# Tuning a minibinder against a 2'-5' RNA ligase family protein

The target is a 2'-5' RNA ligase family protein from the Bacteroidota/Chlorobiota group.

Target sequence: MLSDSEPHTSGYSVWLTFGRAEKELAKLIAQLSRRLNTPVFRPHITLAGQINAGSRSLLEITSWLASVTDPFKVRCTQFGSEPSWFRTLFLEVALSTPLRDLRKLTEKHLPLANPSFLPHISLVYGNLEDKTRNQIISELDSMLPFSADVTAITIMKTEGPAPVWHPIKEFELGN

Starting binder sequence: MKKNFIKRLIFKIFIKYNYGKGGNLKKMTIKEFEEIYKDVKKEFGDNADAEDVFKFLKKKYPKYFE

Predicted starting complex, target first:
């Protein structure tokens, strides 16, 4: 799909968010956004996207998910790309046991629009020419392997374009 | 002291027991988990030991160990 405009999103999303790595990733995303004139967004792994659930039940379920989950490390060894606005350039995230367990628990308790789980950390939203994308990947290759601690589960209002997305509540892991 | 330690302990016991056995955690609701948590806290307070909690859970809630 080749659209010059950002796709519409609706509802809430549940994101895995980072501790010390957040600042580093946010800098990279901002630098790429400025270079490419693309949206800025907070670094995250989407645990569950565009959920049509009442905010009260989402808060209760997400609070509980966080209460039973230890902080855990994620590892990225490859970049990925798809012909999709929200997946045009990302770090692939290894599906480790704690991440898999958390996703299975999430699938059980939240109504998921997409049953497929391909964990990733997006670096760029938008449409990129292959040559530009490959150049960026070459420039960033030295950051791999990349590791980050997931330290929170954050509920986001992901309605409308990415610049207006905002957090609703953050639940710290290991508390 | 971590406020959710007992909840994480209970969850780890269920995951560890069910890992590799093909066990199914799909049937436990949040309400059921919270009831189990209350029972563990009533029995052991804040001084829960993993071996003691495992034995307690297996005795009182055997359906989650099949």
């Amino acid at each position: 799909m080749l659209s010059d405009s950002e796709p519409h999103t609706s509802g809430y999303s549940v994101w895995l968010t980072f501790g010390r790595a957040e600042k580093e990733l946010a800098k990279l995303i901002a630098q790429l956004s400025r270079r490419l004139n693309t949206p800025v967004f907070r670094p995250h792994i989407t645990l569950a996207g565009q959920i049509n659930a009442g905010s009260r039940s989402l808060l209760e379920i997400t609070s509980w998910l966080a209460s039973v989950t230890d902080p855990f490390k994620v590892r990225c060894t490859q970049f990925g790309s798809e012909p999709s606005w929200f997946r045009t350039l990302f770090l692939e995230v290894a599906l480790s046991t704690p991440l898999r367990d958390l996703r299975k628990l999430t699938e059980k308790h939240l109504p998921l629009a997409n049953p497929s789980f391909l964990p990733h950390i997006s670096l760029v939203y938008g449409n990129l020419e292959d040559k530009t994308r490959n150049q960026i990947i070459s420039e960033l290759d030295s950051m791999l392997p990349f590791s980050a601690d997931v330290t929170a589960i954050t509920i986001m209002k992901t309605e409308g374009p990415a610049p207006v997305w905002h957090p609703i509540k953050e639940f710290e892991l290991g508390n | 002291m971590k406020k959710n330690f007992i909840k994480r302990l209970i969850f780890k016991i269920f995951i560890k027991y069910n890992y590799g056995k093909g066990g199914n955690l799909k049937k436990m609701t949040i309400k059921e988990f919270e009831e189990i948590y209350k029972d563990v806290k009533k029995e052991f307070g804040d001084n829960a030991d993993a071996e003691d909690v495992f034995k307690f859970l297996k005795k009182k809630y055997p359906k989650y160990f099949e």

Nothing here has been measured: every structure and outcome comes from a structure prediction model.

## The binder's first helix and flanking regions

What happens when K7R replaces a lysine in the binder's first helix?

Prediction: The replacement is predicted to be highly advantageous, and this mutant becomes the reference, the design against which further mutants are compared. The starting binder cannot be placed reliably on the target, whereas the mutant settles with R7 against target S67. Both side chains are positive, so arginine's longer reach and broad guanidinium group probably matter more than charge alone.

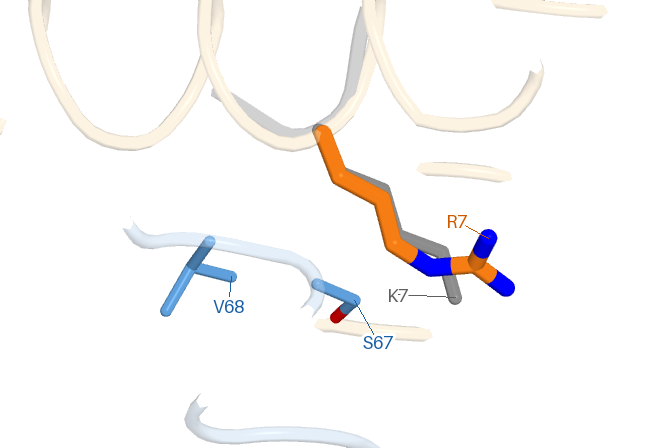
K7R beside target S67 and V68, with the old side chain in gray, the new one in orange and target residues in blue. Each close-up shows one of several predicted models, with close polar atoms joined by dashes; a bond that most other predictions lack is treated as absent in the text.

How does the binder respond to N4D and K26N in its loops, together with I30V in its second helix?

Prediction: Predicted affinity decreases sharply, so the reference stays. In the reference, binder N4 lies against target S67 and hydrogen-bonds to the backbone of target N175. Binder K26 grazes target K108, and binder I30 nestles against target I61, W64 and H109. The mutant has no dependable placement. Aspartate cannot donate a side-chain hydrogen bond and valine fills less space, but neither can be singled out.

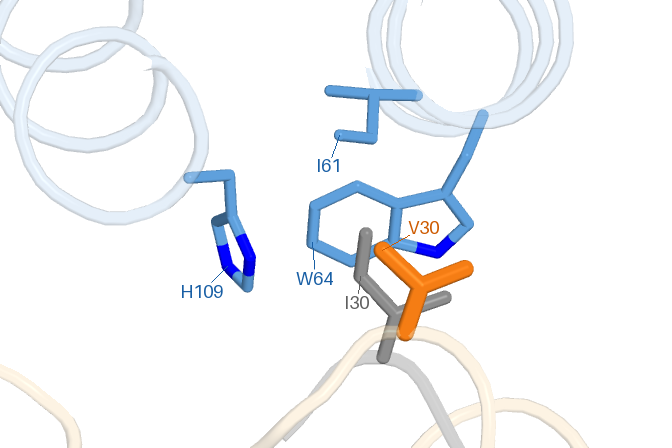
I30V with target I61, W64 and H109.

What about the loop replacements N4Q and M28D, combined with E34M in the second helix?

Prediction: Together they are predicted to destabilize the complex severely, and none is kept. No clear binding mode remains. Glutamine may carry the amide of binder N4 too far for its bond to target N175, while methionine cannot reproduce the hydrogen bond from binder E34 to target W64. Binder M28 bonds to target K108 through its backbone, so the part played by aspartate is harder to judge.

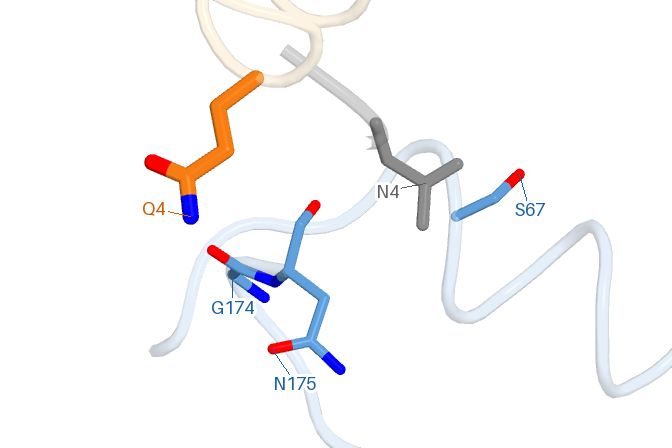
N4Q, laid onto the earlier design's pose, with target S67, G174 and N175.

What does the loop replacement M28I do alone?

Prediction: It is predicted to be tolerated, with no real gain, and the reference is unchanged. The backbone hydrogen bond to target K108 gives way to a glancing contact with target H109. Meanwhile binder I15 meets target D101, and binder L25 meets target K108, which may offset the loss.

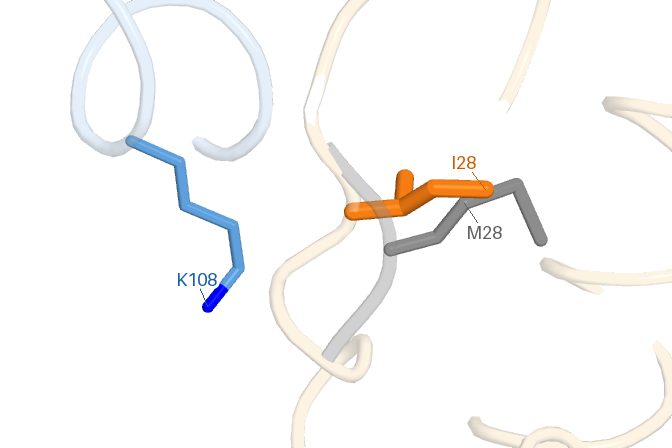
M28I near target K108.

How do R7N in the first helix and K27R in the loop after it fare?

Prediction: This mutant is predicted to bind far more weakly and is set aside. Binder R7 had rested on target S67, while binder K27 only brushed target K108; now the binder's position is uncertain. Losing the arginine that first steadied the complex is the likelier cause, though this pair does not isolate it.

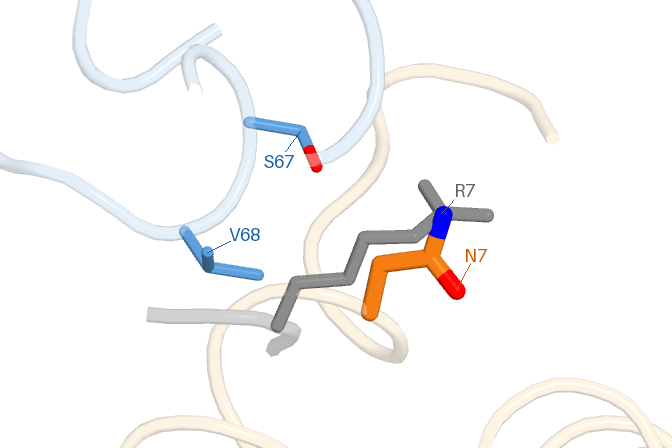
R7N beside target S67 and V68.

What follows from K3Y, in the binder's N-terminal loop?

Prediction: The replacement is predicted to be damaging, so K3 stays. Lysine and tyrosine both lie against target N175, and the contacts do not explain the difference. Since N175 ends the target chain shown, a positive side chain may better suit its terminal carboxylate.

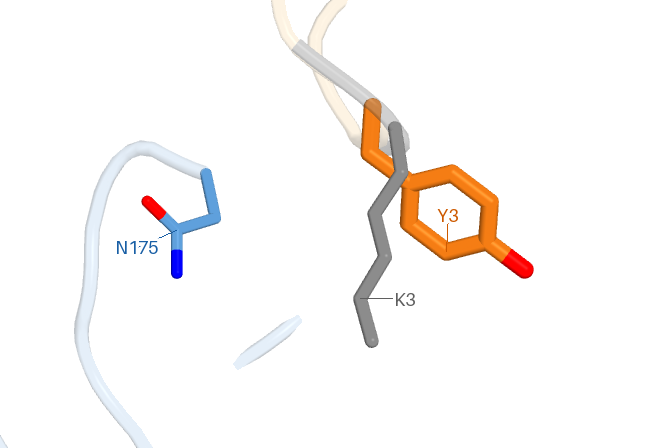
K3Y next to target N175.

What is the effect of pairing N4S in that loop with R8L in the first helix?

Prediction: A large drop in affinity is predicted, and both are discarded. In the reference, binder R8 lies along target V68, forms a salt bridge with target D70 and hydrogen-bonds to the backbone of target G174 and N175. Leucine's side chain can make none of these polar bonds, and serine may be too short to stand in for binder N4. The mutant finds no reliable position, and either replacement could be responsible.

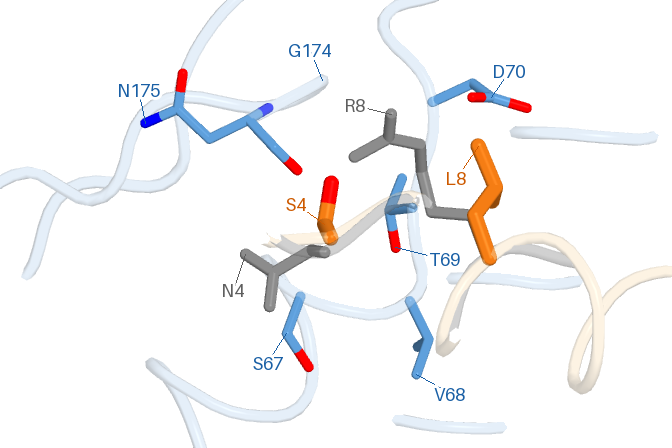
R8L and N4S, laid onto the earlier design's pose, with target S67, V68, T69, D70, G174 and N175.

What does R7T do to the complex?

Prediction: It is predicted to be severely damaging, and R7 is retained. The contact with target S67 disappears along with any well-defined placement. Threonine is short and favors helices less than arginine does. With lysine and asparagine also appearing only in poorly placed designs, this position seems to need arginine's combination of length and shape.

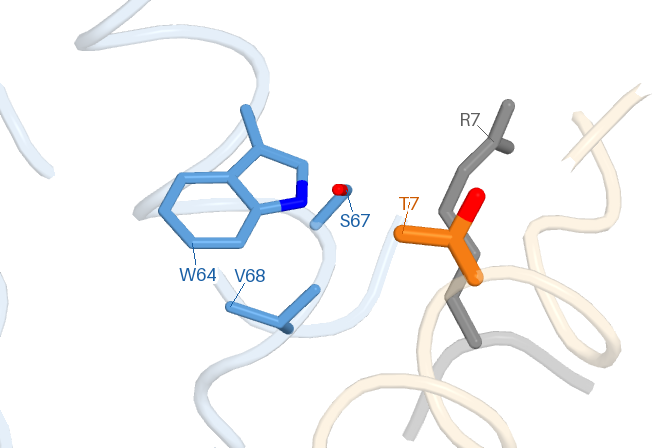
R7T with target W64, S67 and V68.

## The target surface around W64

How does F33L, in the binder's second helix, affect binding?

Prediction: The complex is predicted to be strongly destabilized, so the reference stands. Binder F33 sits against target W64 and V68, while the leucine mutant cannot be positioned with confidence. Leucine is hydrophobic too, which suggests that this spot needs the size or flat face of the aromatic ring.

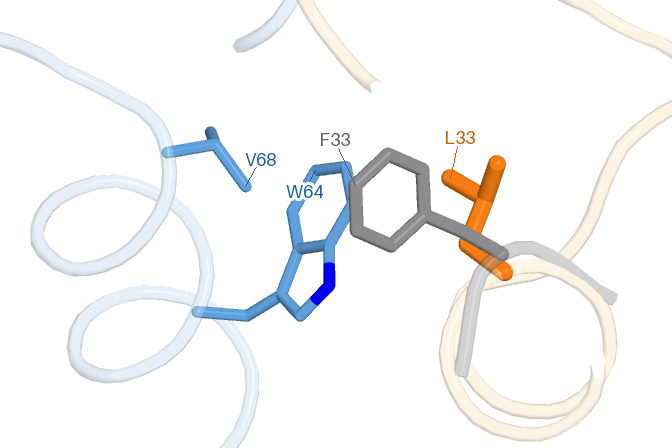
F33L against target W64 and V68.

And what of F11M, in the first helix?

Prediction: Predicted affinity increases greatly, making this mutant the new reference. Binder F11 touches target V68 and L105; methionine keeps both and also reaches target W64. Its flexible chain probably follows this hydrophobic surface better than a rigid ring does.

The surroundings adjust as well. Binder I15 meets target D101 and binder Y19 meets target K104, while binder I30 draws away from target H109 and binder E34 lies less closely against target W64.

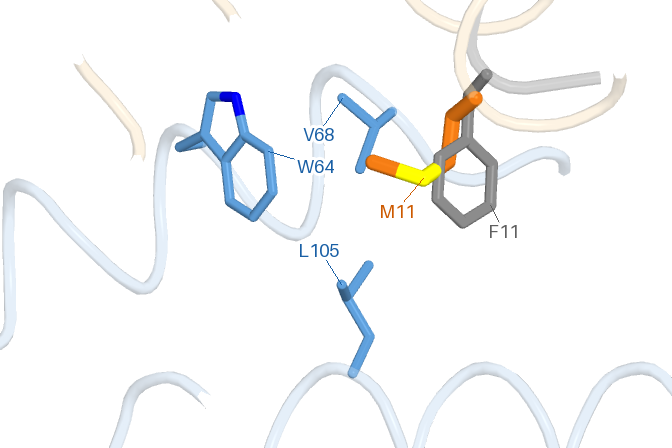
F11M among target W64, V68 and L105.

What happens with K12Y and Y19P, both in the first helix?

Prediction: The pair is predicted to bind more weakly and is not carried forward. Binder K12 loses its salt bridge to target D70, and binder Y19 its contacts with target D101 and K104. Neither new residue engages the target consistently, and binder I15 also leaves target D101. Proline may distort the helix, though its effect cannot be separated from the lost charge. New backbone bonds from binder K26 and M28 to target K108, and the return of binder I30 to target H109, apparently do not compensate.

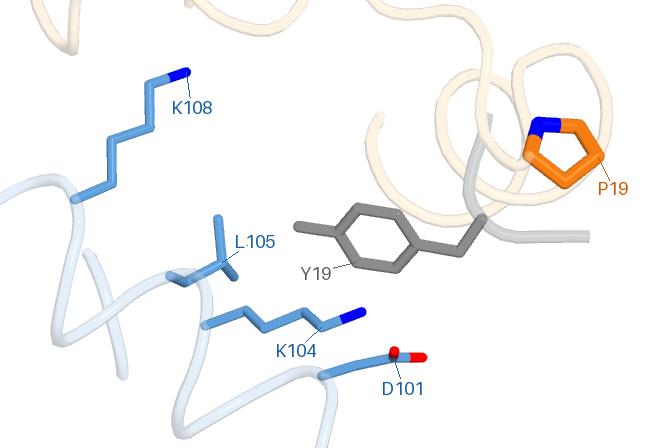
Y19P near target D101, K104, L105 and K108.

How does the second helix take E34L?

Prediction: This replacement is predicted to destabilize the complex, so E34 remains. The glutamate hydrogen-bonds to target W64, presumably at the indole NH, whereas leucine makes no lasting contact. Binder R7 gains a hydrogen bond to target S67, but binder L25 loses its backbone bond to target K108. Even beside a tryptophan, a polar partner can evidently serve better than a hydrophobic one.

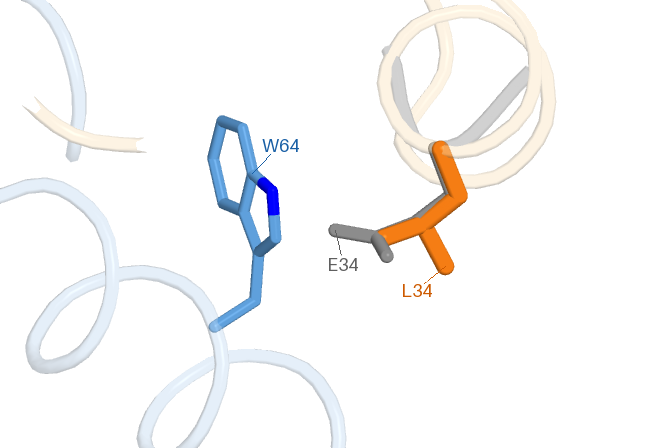
E34L beside target W64.

## The target helix from T97 to H109

What does Y19K do in the binder's first helix?

Prediction: Predicted affinity is essentially unchanged, and the reference keeps its tyrosine. Contacts with target D101 and K104 are exchanged for a salt bridge to D101, but the lysine also approaches the positive target R100. Attraction and repulsion may roughly cancel. Binder I30 and E34 settle back against target H109 and W64, respectively, without a net benefit.

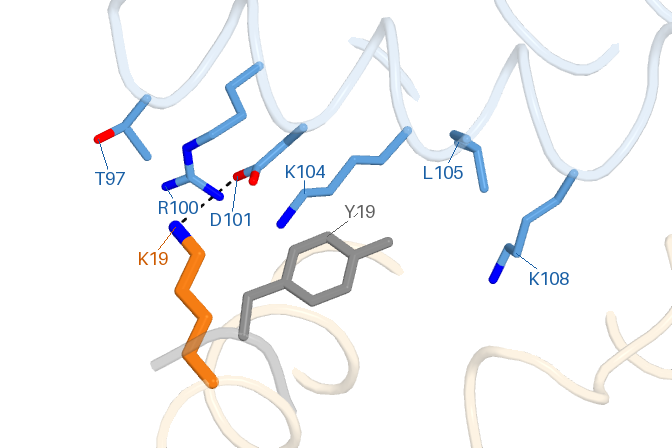
Y19K with target T97, R100, D101, K104, L105 and K108.

What comes of L25V and K26P, in the loop between the binder's first two helices?

Prediction: This mutant is predicted to bind more tightly and takes over as the reference. Binder L25 had bonded to target K108 through its backbone; V25 instead tucks against target K104 and L105. Binder K26 had no consistent partner, and P26 skims target K108. Binder I30 and E34 close in on target H109 and W64, respectively, while binder Y19 leaves target K104.

Proline may stiffen the loop, and it removes a positive charge near the target's lysines. Valine may simply fit better, but the credit cannot be divided.

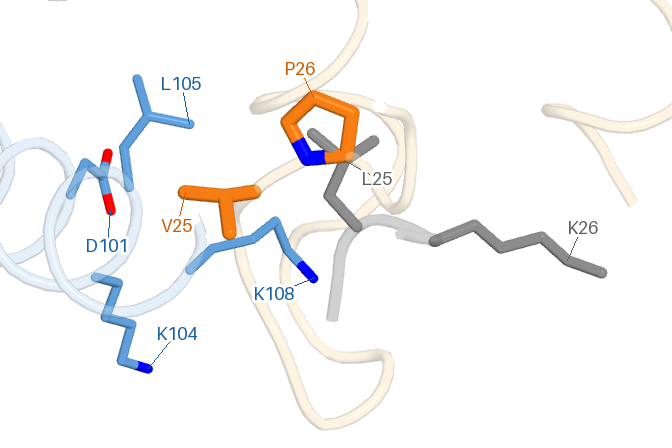
L25V and K26P alongside target D101, K104, L105 and K108.

How does Y19K fare on this reference, joined by K27N in the loop and E51D in the third helix?

Prediction: The combination is predicted to stabilize the complex, and all three replacements are kept. Binder Y19, by now only grazing target R100, becomes a lysine that forms a salt bridge with target D101, still close to R100's like charge. Binder K27 had brushed target K108, and the neutral N27 hydrogen-bonds to it. Neither glutamate nor aspartate at binder position 51 holds a target contact. Elsewhere, binder V25 reaches target D101 and binder K3 leaves target N175.

Trading possible repulsion for a hydrogen bond at position 27 is a plausible source of the gain. However, the earlier Y19K mutant had a different loop, so no replacement is isolated here.

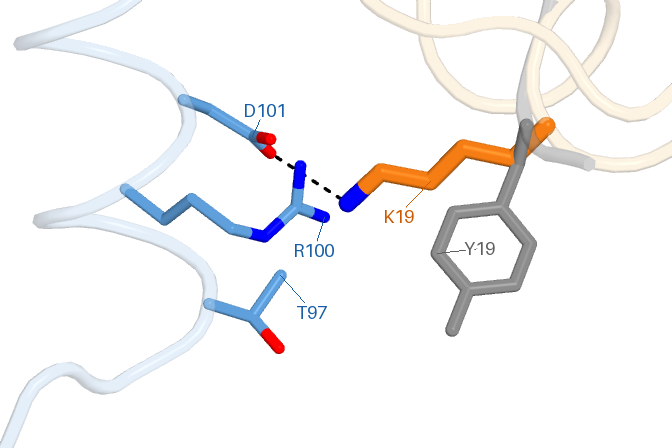
Y19K with target T97, R100 and D101.

## The whole interface

The best design carries K7R, F11M, Y19K, L25V, K26P, K27N and E51D. It is predicted to bind far more tightly than the starting binder, with a confidently modelled interface.

Final binder sequence: MKKNFIRRLIMKIFIKYNKGKGGNVPNMTIKEFEEIYKDVKKEFGDNADADDVFKFLKKKYPKYFE

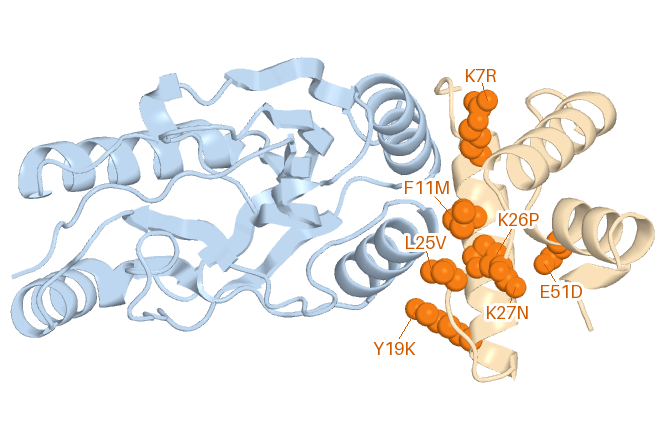
The final complex, with the target in pale blue, the binder in pale orange and side chains that differ from the start as orange spheres.

The predictions favor a fitted hydrophobic center over target W64, V68 and L105: a flexible methionine at binder position 11 and an aromatic ring at 33. Binder I30 extends this patch to target I61 and H109, and a glutamate at binder position 34 hydrogen-bonds to target W64.

On one side, they favor arginine at binder position 7 against target S67. Binder R8 and K12 pair with target D70, while binder N4 and R8 bond to the target's C-terminal backbone, although these three residues were only replaced in combinations. On the other side, they favor binder V25, P26 and N27 along target K104, L105 and K108, with support coming from grouped replacements. Binder K19 can pair with target D101 but brings no predicted gain alone.

The predictions argue against lysine or short side chains at binder position 7, leucine at 33 or 34, and tyrosine at 3. More tentatively, they discourage proline at 19 and the removal of positive charges facing target D70.